The target is the nucleoid-associated protein Sala_0797.

Target sequence: MKSIEEMMKAAQEAAAAVQAQMQEAQARLDSVEVEGVSGGGLVKIKATAKGRIKAIHIDDSLIVPADKQMLEDLLAAAFNDAREKADAASNEEMGKMTSGLPLPPGFKLPF

Starting binder, a nanobody (VHH), numbered sequentially along its chain: EVQLVESGGGLVQAGDSLRLSCTASGRTSYVIIMAWFRQAPGKEREFVSVIYVKKGDTDYADSVRGRFSISADSAKNTVYLQMNSLKPEDTAVYYCAVPSLSGKRWIPRPEDIEHWGQGTQVTVSS

Structure prediction before any mutation:
Amino acid sequence: MKSIEEMMKAAQEAAAAVQAQMQEAQARLDSVEVEGVSGGGLVKIKATAKGRIKAIHIDDSLIVPADKQMLEDLLAAAFNDAREKADAASNEEMGKMTSGLPLPPGFKLPF
Amino acid sequence: EVQLVESGGGLVQAGDSLRLSCTASGRTSYVIIMAWFRQAPGKEREFVSVIYVKKGDTDYADSVRGRFSISADSAKNTVYLQMNSLKPEDTAVYYCAVPSLSGKRWIPRPEDIEHWGQGTQVTVSS
């Protein structure tokens, strides 16, 4: 077997390993949880680093029909906070994965 | 729009009591949390006490815990700060404050505050 062919095979195997690592990291994002908050803690939104919403908690003191618009504003603020935290958690998880990769010069990850 | 007006400040002797009031007007349905801050001459504004206006839960800075008591009358859109066993180091301008709805902290910092009152002077002589 020629040394050029062995080097090409090793490069293909490294690329496949990188792709598998990236796919596994992406799958793990949905199990990394974050919590968006507004109203000093009275509204809480549980989400994953992938952005999926798991749960909404609204304190009973906010369940007042006359205050519907205020509750809607609180929910929007909590969802935006959850989204910011999910994006930060996603970046952190993907950063951990890329920091250990043996990448060739000039190689750029697709994310 | 929310407006806040404090009252009840004054000059007292060490060991005396004072009761401060803060009345909110305007979009008062948006007032969920009300807090008291104070600013001594030459110092930064510091947290004193906080209340969930309708829920009733409270908290205090360590320097005032056991001496000050916060309460609310939601029907009047008013919170009170009962200040007992006053010390000269309690001398400050006391500010009523309402944090932004997007505020994440139960105990707010000055940068979390959307609306401030004009302040009321409390002076405690030794």

All structures and effects on binding described here are computed, and none has been measured.

The first step, with the starting design as the reference, is Y30E in the binder's CDR1. Y30 packs against the helical target residues M70 and D73 and hydrogen bonds to D73. With Y30E, the predicted affinity of the binder for the target falls sharply. The variant cannot be placed on the target with confidence, so its contacts are unknown. Glutamate probably fits poorly because it removes the ring lying on M70 and brings a negative charge close to D73.

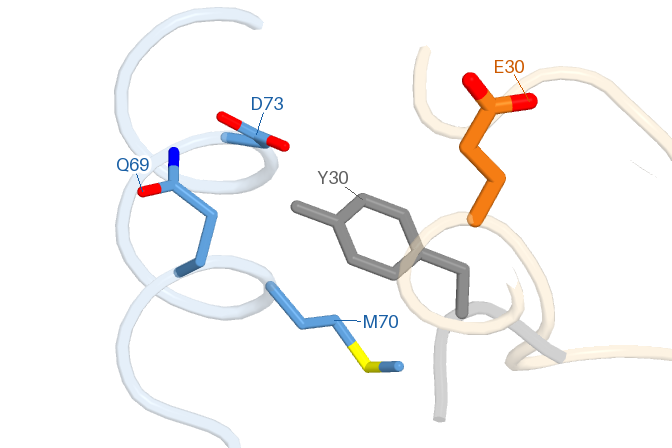
Y30E beside target Q69, M70 and D73, with the old side chain in gray, the new one in orange and target residues in blue. Throughout, dashed lines are the polar contacts of just the one model drawn; a bond that most other predictions lack is treated as absent in the text.

The next step is I33E + Y52I. In CDR1, I33 only grazes the target loop at G39 and G40; in CDR2, Y52 hydrogen bonds to the backbone of target G40 and packs against L42 on the adjoining strand. Predicted affinity for this variant goes down. E33 remains at the margin of the loop, while I52 keeps the L42 contact without the hydrogen bond. Either an unpaired charge at 33 or the smaller, branched side chain at 52 could be responsible.

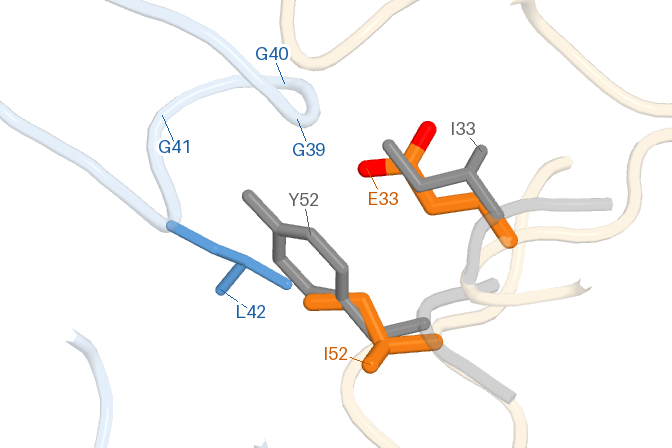
I33E + Y52I near target G39, G40, G41 and L42.

Y52K + K54H alters two CDR2 residues: Y52, which meets target G40 and L42, and K54, which forms a salt bridge with D67 in a target loop. Swap in this pair and the nanobody is predicted to end up a much weaker binder. No reliable bound structure emerges. Lysine would put a charge against nonpolar L42, and histidine, shorter and mostly neutral, is a poor substitute in a salt bridge, but the two effects cannot be separated.

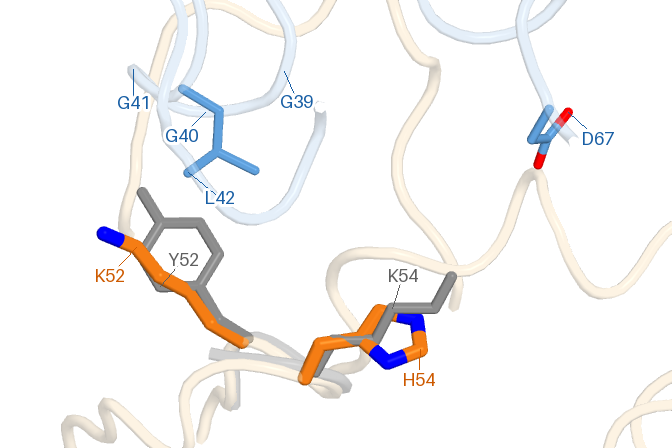
Y52K + K54H with target G39, G40, G41, L42 and D67.

Y30D + G103A pairs the tyrosine that lies on target M70 and D73 with a CDR3 glycine whose backbone hydrogen bonds to that of target G39 and G40. Introduced into the reference, these mutations produce a large loss in predicted binding. The position of the binder on the target becomes uncertain. Repulsion between an acid at 30 and target D73 would agree with Y30E, leaving the effect of A103 unknown.

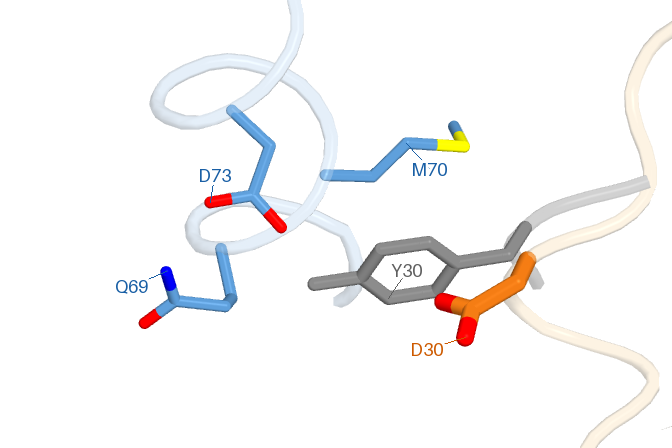
Y30D beside target Q69, M70 and D73.

Here Y30R + Y52F is examined, replacing the tyrosine on target M70 and D73 and the one on target G40 and L42. Modelled binding is diminished by it. R30 forms a salt bridge with D73 but gives up the packing of the ring, and F52 stays on L42 without a hydrogen bond to G40. Elsewhere, binder K55 gains contact with target S61, and binder K104 stops packing against target D81. The new charge pair evidently does not offset what the combination costs.

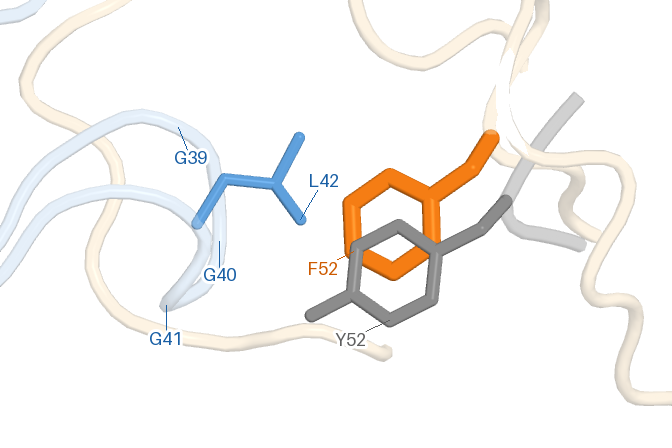
Y52F near target G39, G40, G41 and L42.

The following step is Y30F + S102R. Y30 packs on target M70 and D73, with its hydroxyl bonded to the latter, while S102 in CDR3 lightly brushes target V37, S38 and A77. The pair is likely a major setback for affinity. The prediction yields no dependable arrangement of the complex. Arginine may be too large for the space at 102, although this step alone cannot exclude a cost from removing the Y30 hydroxyl.

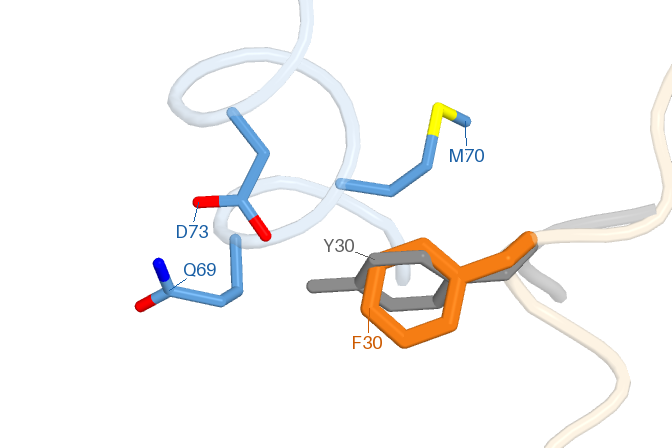
Y30F, with the variant laid onto the earlier design's pose, beside target Q69, M70 and D73.

Y52L changes only the CDR2 tyrosine that bonds to the target's G40 backbone and rests on L42. With Y52L, predicted affinity stays about where it was. L52 retains the L42 contact, and the packing of binder K55 shifts from target D59 to S61. The hydrogen bond to G40 disappears at no evident net cost, suggesting that nonpolar contact matters more at this position.

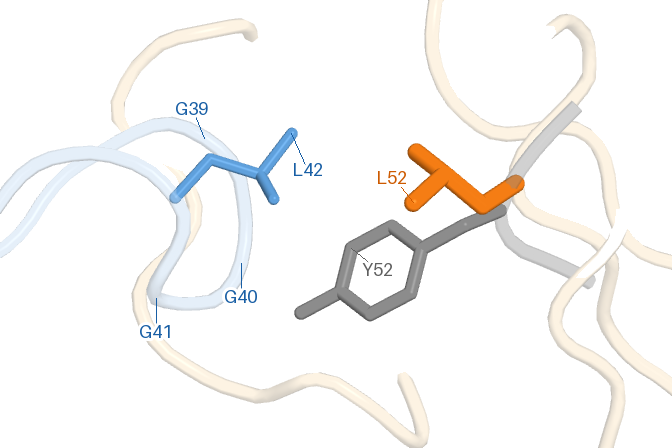
Y52L near target G39, G40, G41 and L42.

M34R concerns a CDR1 residue that has no persistent contact with the target. Predicted affinity for the M34R variant goes down. R34 makes no lasting contact either, but its neighbors change: binder I32 leaves target L74, binder Y52 trades its hydrogen bond to target G40 for one to S61, and binder K55 stops packing on target D59. Position 34 usually points into the core of a nanobody, so a charge here may disturb the support beneath the binding loops.

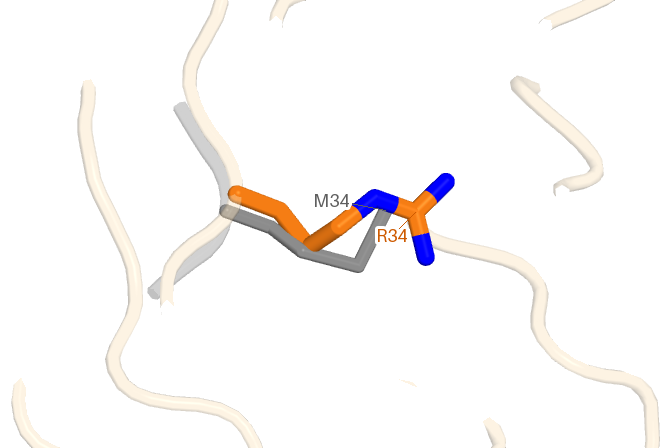
M34R, with no target residue close enough to be drawn.

Y52F is next taken alone, removing the hydroxyl from the residue that bonds to target G40 and packs on L42. Swap in Y52F and the design ends up a stronger binder in the prediction, becoming the new reference. F52 keeps the L42 contact and adds none, so the contacts do not themselves explain the gain. A ring may cover this patch better than leucine does, while sparing the cost of taking a hydroxyl out of water. The result also points to Y30R as the liability in Y30R + Y52F.

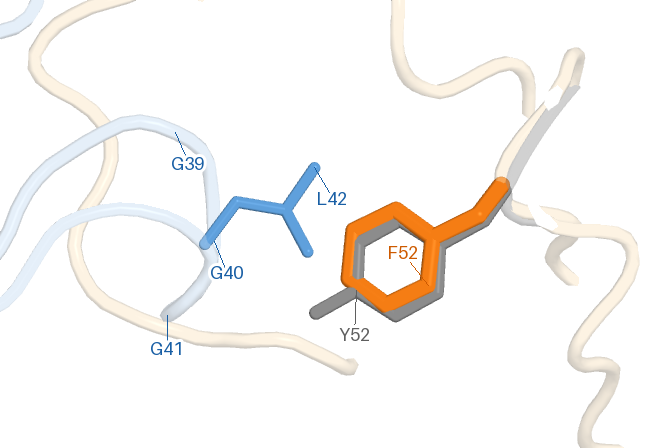
Y52F with target G39, G40, G41 and L42.

G103V adds a side chain to the CDR3 residue that pairs, backbone to backbone, with target G39 and G40. Introduced into the reference, G103V produces a gain in predicted binding and is carried forward alongside F52. V103 preserves the backbone hydrogen bonds and also packs against G39. Target glycines leave room for a neighboring side chain, and valine may also steady the extended conformation that such pairing favors. This tolerance makes Y30D the likelier cause of the loss with Y30D + G103A.

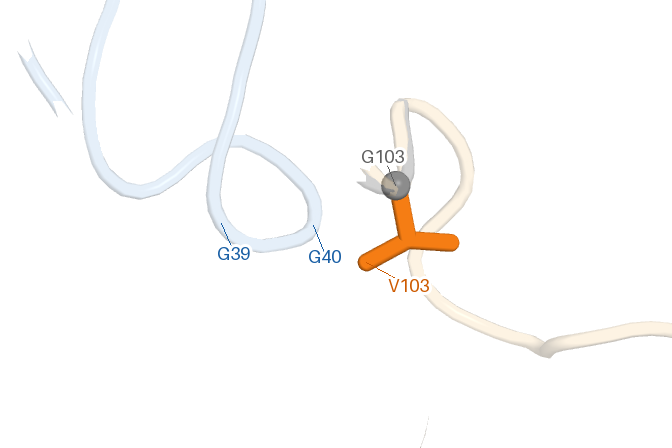
G103V against target G39 and G40.

Here S102A is examined, at the CDR3 position that just reaches target V37, S38 and A77. Computed binding is essentially unaffected by it, and the reference keeps serine. A102 makes the same faint contacts, while binder K104 loses the packing it has on target V37 in the reference. The serine hydroxyl seems to contribute little, and another small residue serves about as well.

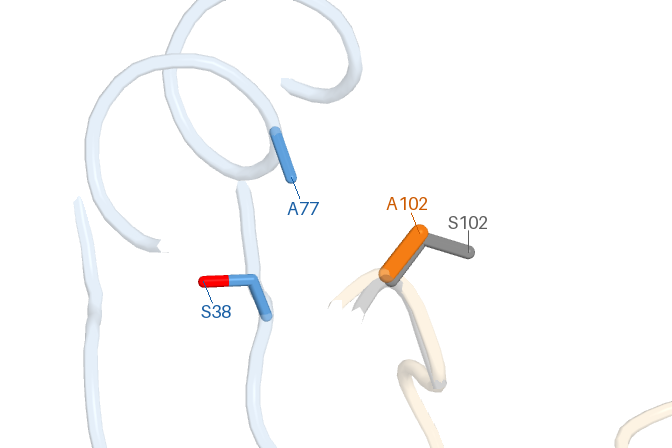
S102A near target S38 and A77.

I32L + W106R combines changes in CDR1 and CDR3. I32 packs against target G39, M70 and L74, whereas W106 only skims target G40. The pair is likely an improvement in affinity, and the variant becomes the reference. L32 retains the contacts of isoleucine and also reaches target L42, and binder F52 now packs on target G40. R106 is as peripheral as the tryptophan. Leucine, branching farther from the backbone, may better fill the nonpolar space between the target's loop and helix, but neither mutation is tested alone.

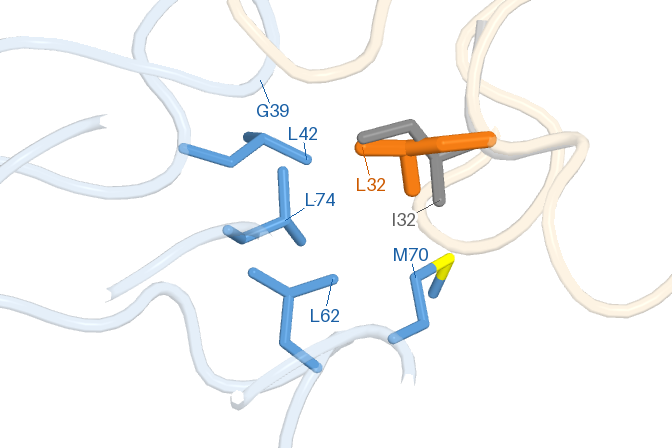
I32L among target G39, L42, L62, M70 and L74.

R106K exchanges one basic residue for another where CDR3 makes marginal contact with target G40. With R106K, the modelled affinity remains much the same, and R106 is retained. K106 likewise only grazes G40. Nothing at the interface appears to depend specifically on the guanidinium group of arginine.

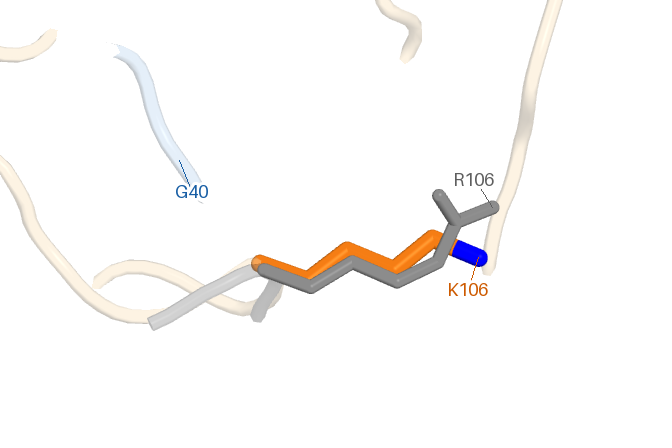
R106K near target G40.

Y30F is now made on its own. In the current reference, Y30 packs against target Q69, M70 and D73 and hydrogen bonds to both D73 and the Q69 backbone. Predicted affinity for the Y30F variant stays about the same, so tyrosine is kept. F30 still packs on Q69 and M70, but loses the hydrogen bonds and the D73 contact. The ring therefore seems to supply most of this position's value. S102R becomes the main suspect in the loss with Y30F + S102R, although the background has since changed.

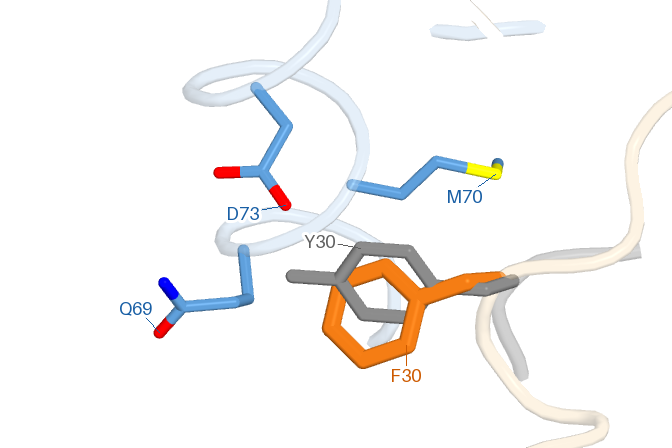
Y30F beside target Q69, M70 and D73.

I33A + F52V shrinks two side chains: I33, at the edge of target G39 and G40, and F52, which packs on target G40 and L42. Swap in these mutations and the nanobody is expected to end up a weaker binder. A33 has no stable contact with the target, and V52 scarcely reaches L42. Valine is plausibly too short to cover the patch, though a contribution from I33A cannot be ruled out.

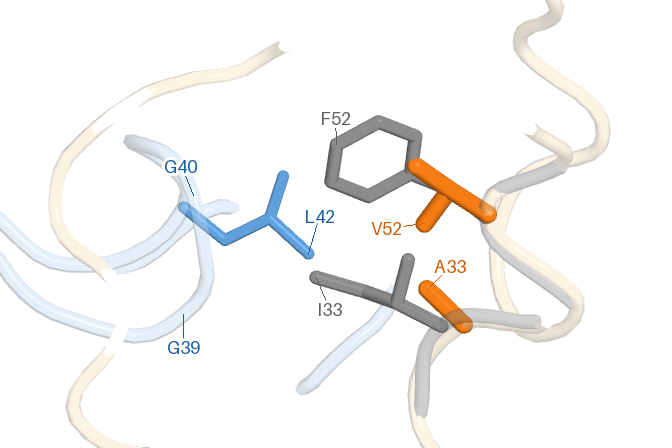
I33A + F52V near target G39, G40 and L42.

Y30H places a smaller, polar ring where tyrosine packs and hydrogen bonds at target Q69 and D73 and lies against M70. Introduced into the reference, Y30H produces no clear net change in predicted binding and is not carried forward. H30 packs on the same residues and keeps a hydrogen bond to D73, losing the one to the Q69 backbone. As with phenylalanine, a flat ring against the helix appears sufficient.

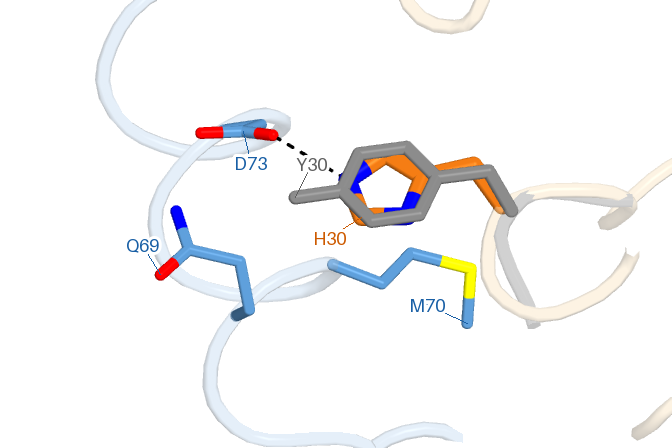
Y30H beside target Q69, M70 and D73.

Here K54R + R106L is examined. K54 packs on target D67 and M70 and forms a salt bridge with D67, while R106 lies at the fringe of target G40. Predicted binding is diminished by the pair, and the reference stands. R54 keeps the salt bridge and gains a hydrogen bond to the target's S61 backbone, but no longer packs on D67 or M70; L106 remains marginal. Binder Y30 also loses its bond to the target's Q69 backbone, and binder L32 and K55 lose contact with target G39 and S61, respectively. The bulkier arginine may shift the surrounding loops, though removing the charge at 106 could also matter.

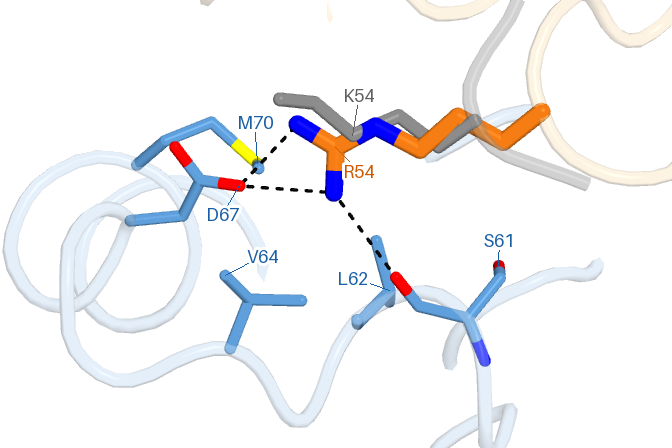
K54R among target S61, L62, V64, D67 and M70.

The best design overall carries I32L + Y52F + G103V + W106R. It is predicted to bind far better than the starting nanobody, and its interface is modelled with confidence.

Final sequence: EVQLVESGGGLVQAGDSLRLSCTASGRTSYVLIMAWFRQAPGKEREFVSVIFVKKGDTDYADSVRGRFSISADSAKNTVYLQMNSLKPEDTAVYYCAVPSLSVKRRIPRPEDIEHWGQGTQVTVSS

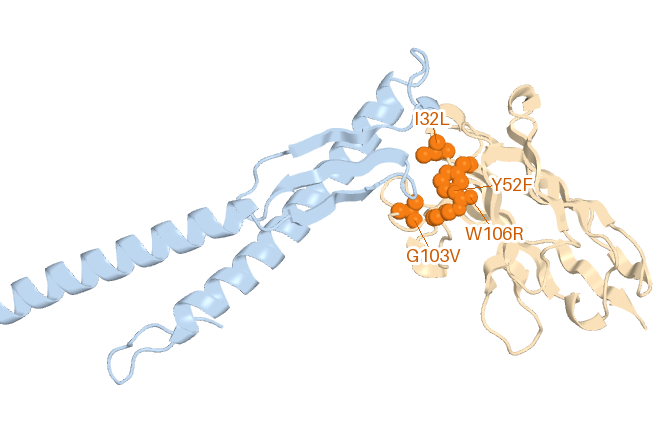
The whole final complex, with the target in pale blue, the binder in pale orange and side chains that differ from the start as orange spheres.

For this target, the predictions favor nonpolar coverage of L42, M70, L74 and the glycine loop at G39 and G40. On the binder, this means a ring at 30 (tyrosine, phenylalanine or histidine), leucine at 32 as in the best design, and a large nonpolar residue at 52, with phenylalanine the best tried. Binder L101 and V103 pair with the backbone of the target loop while adding packing of their own. Around this center, binder lysines 54, 55 and 104 form salt bridges with target D67, D59 and D81, although none is tested alone. Position 102 appears best kept small, and 106 accepts arginine or lysine.

The predictions disfavor charge at binder position 30, especially an acid near target D73, and arginine in place of binder M34. Evidence from paired mutations also cautions against a charged or short side chain at 52, arginine at 102, and replacing I33 or K54. At 30 and 52, preserving the packing appears to matter more than preserving the tyrosine hydrogen bonds.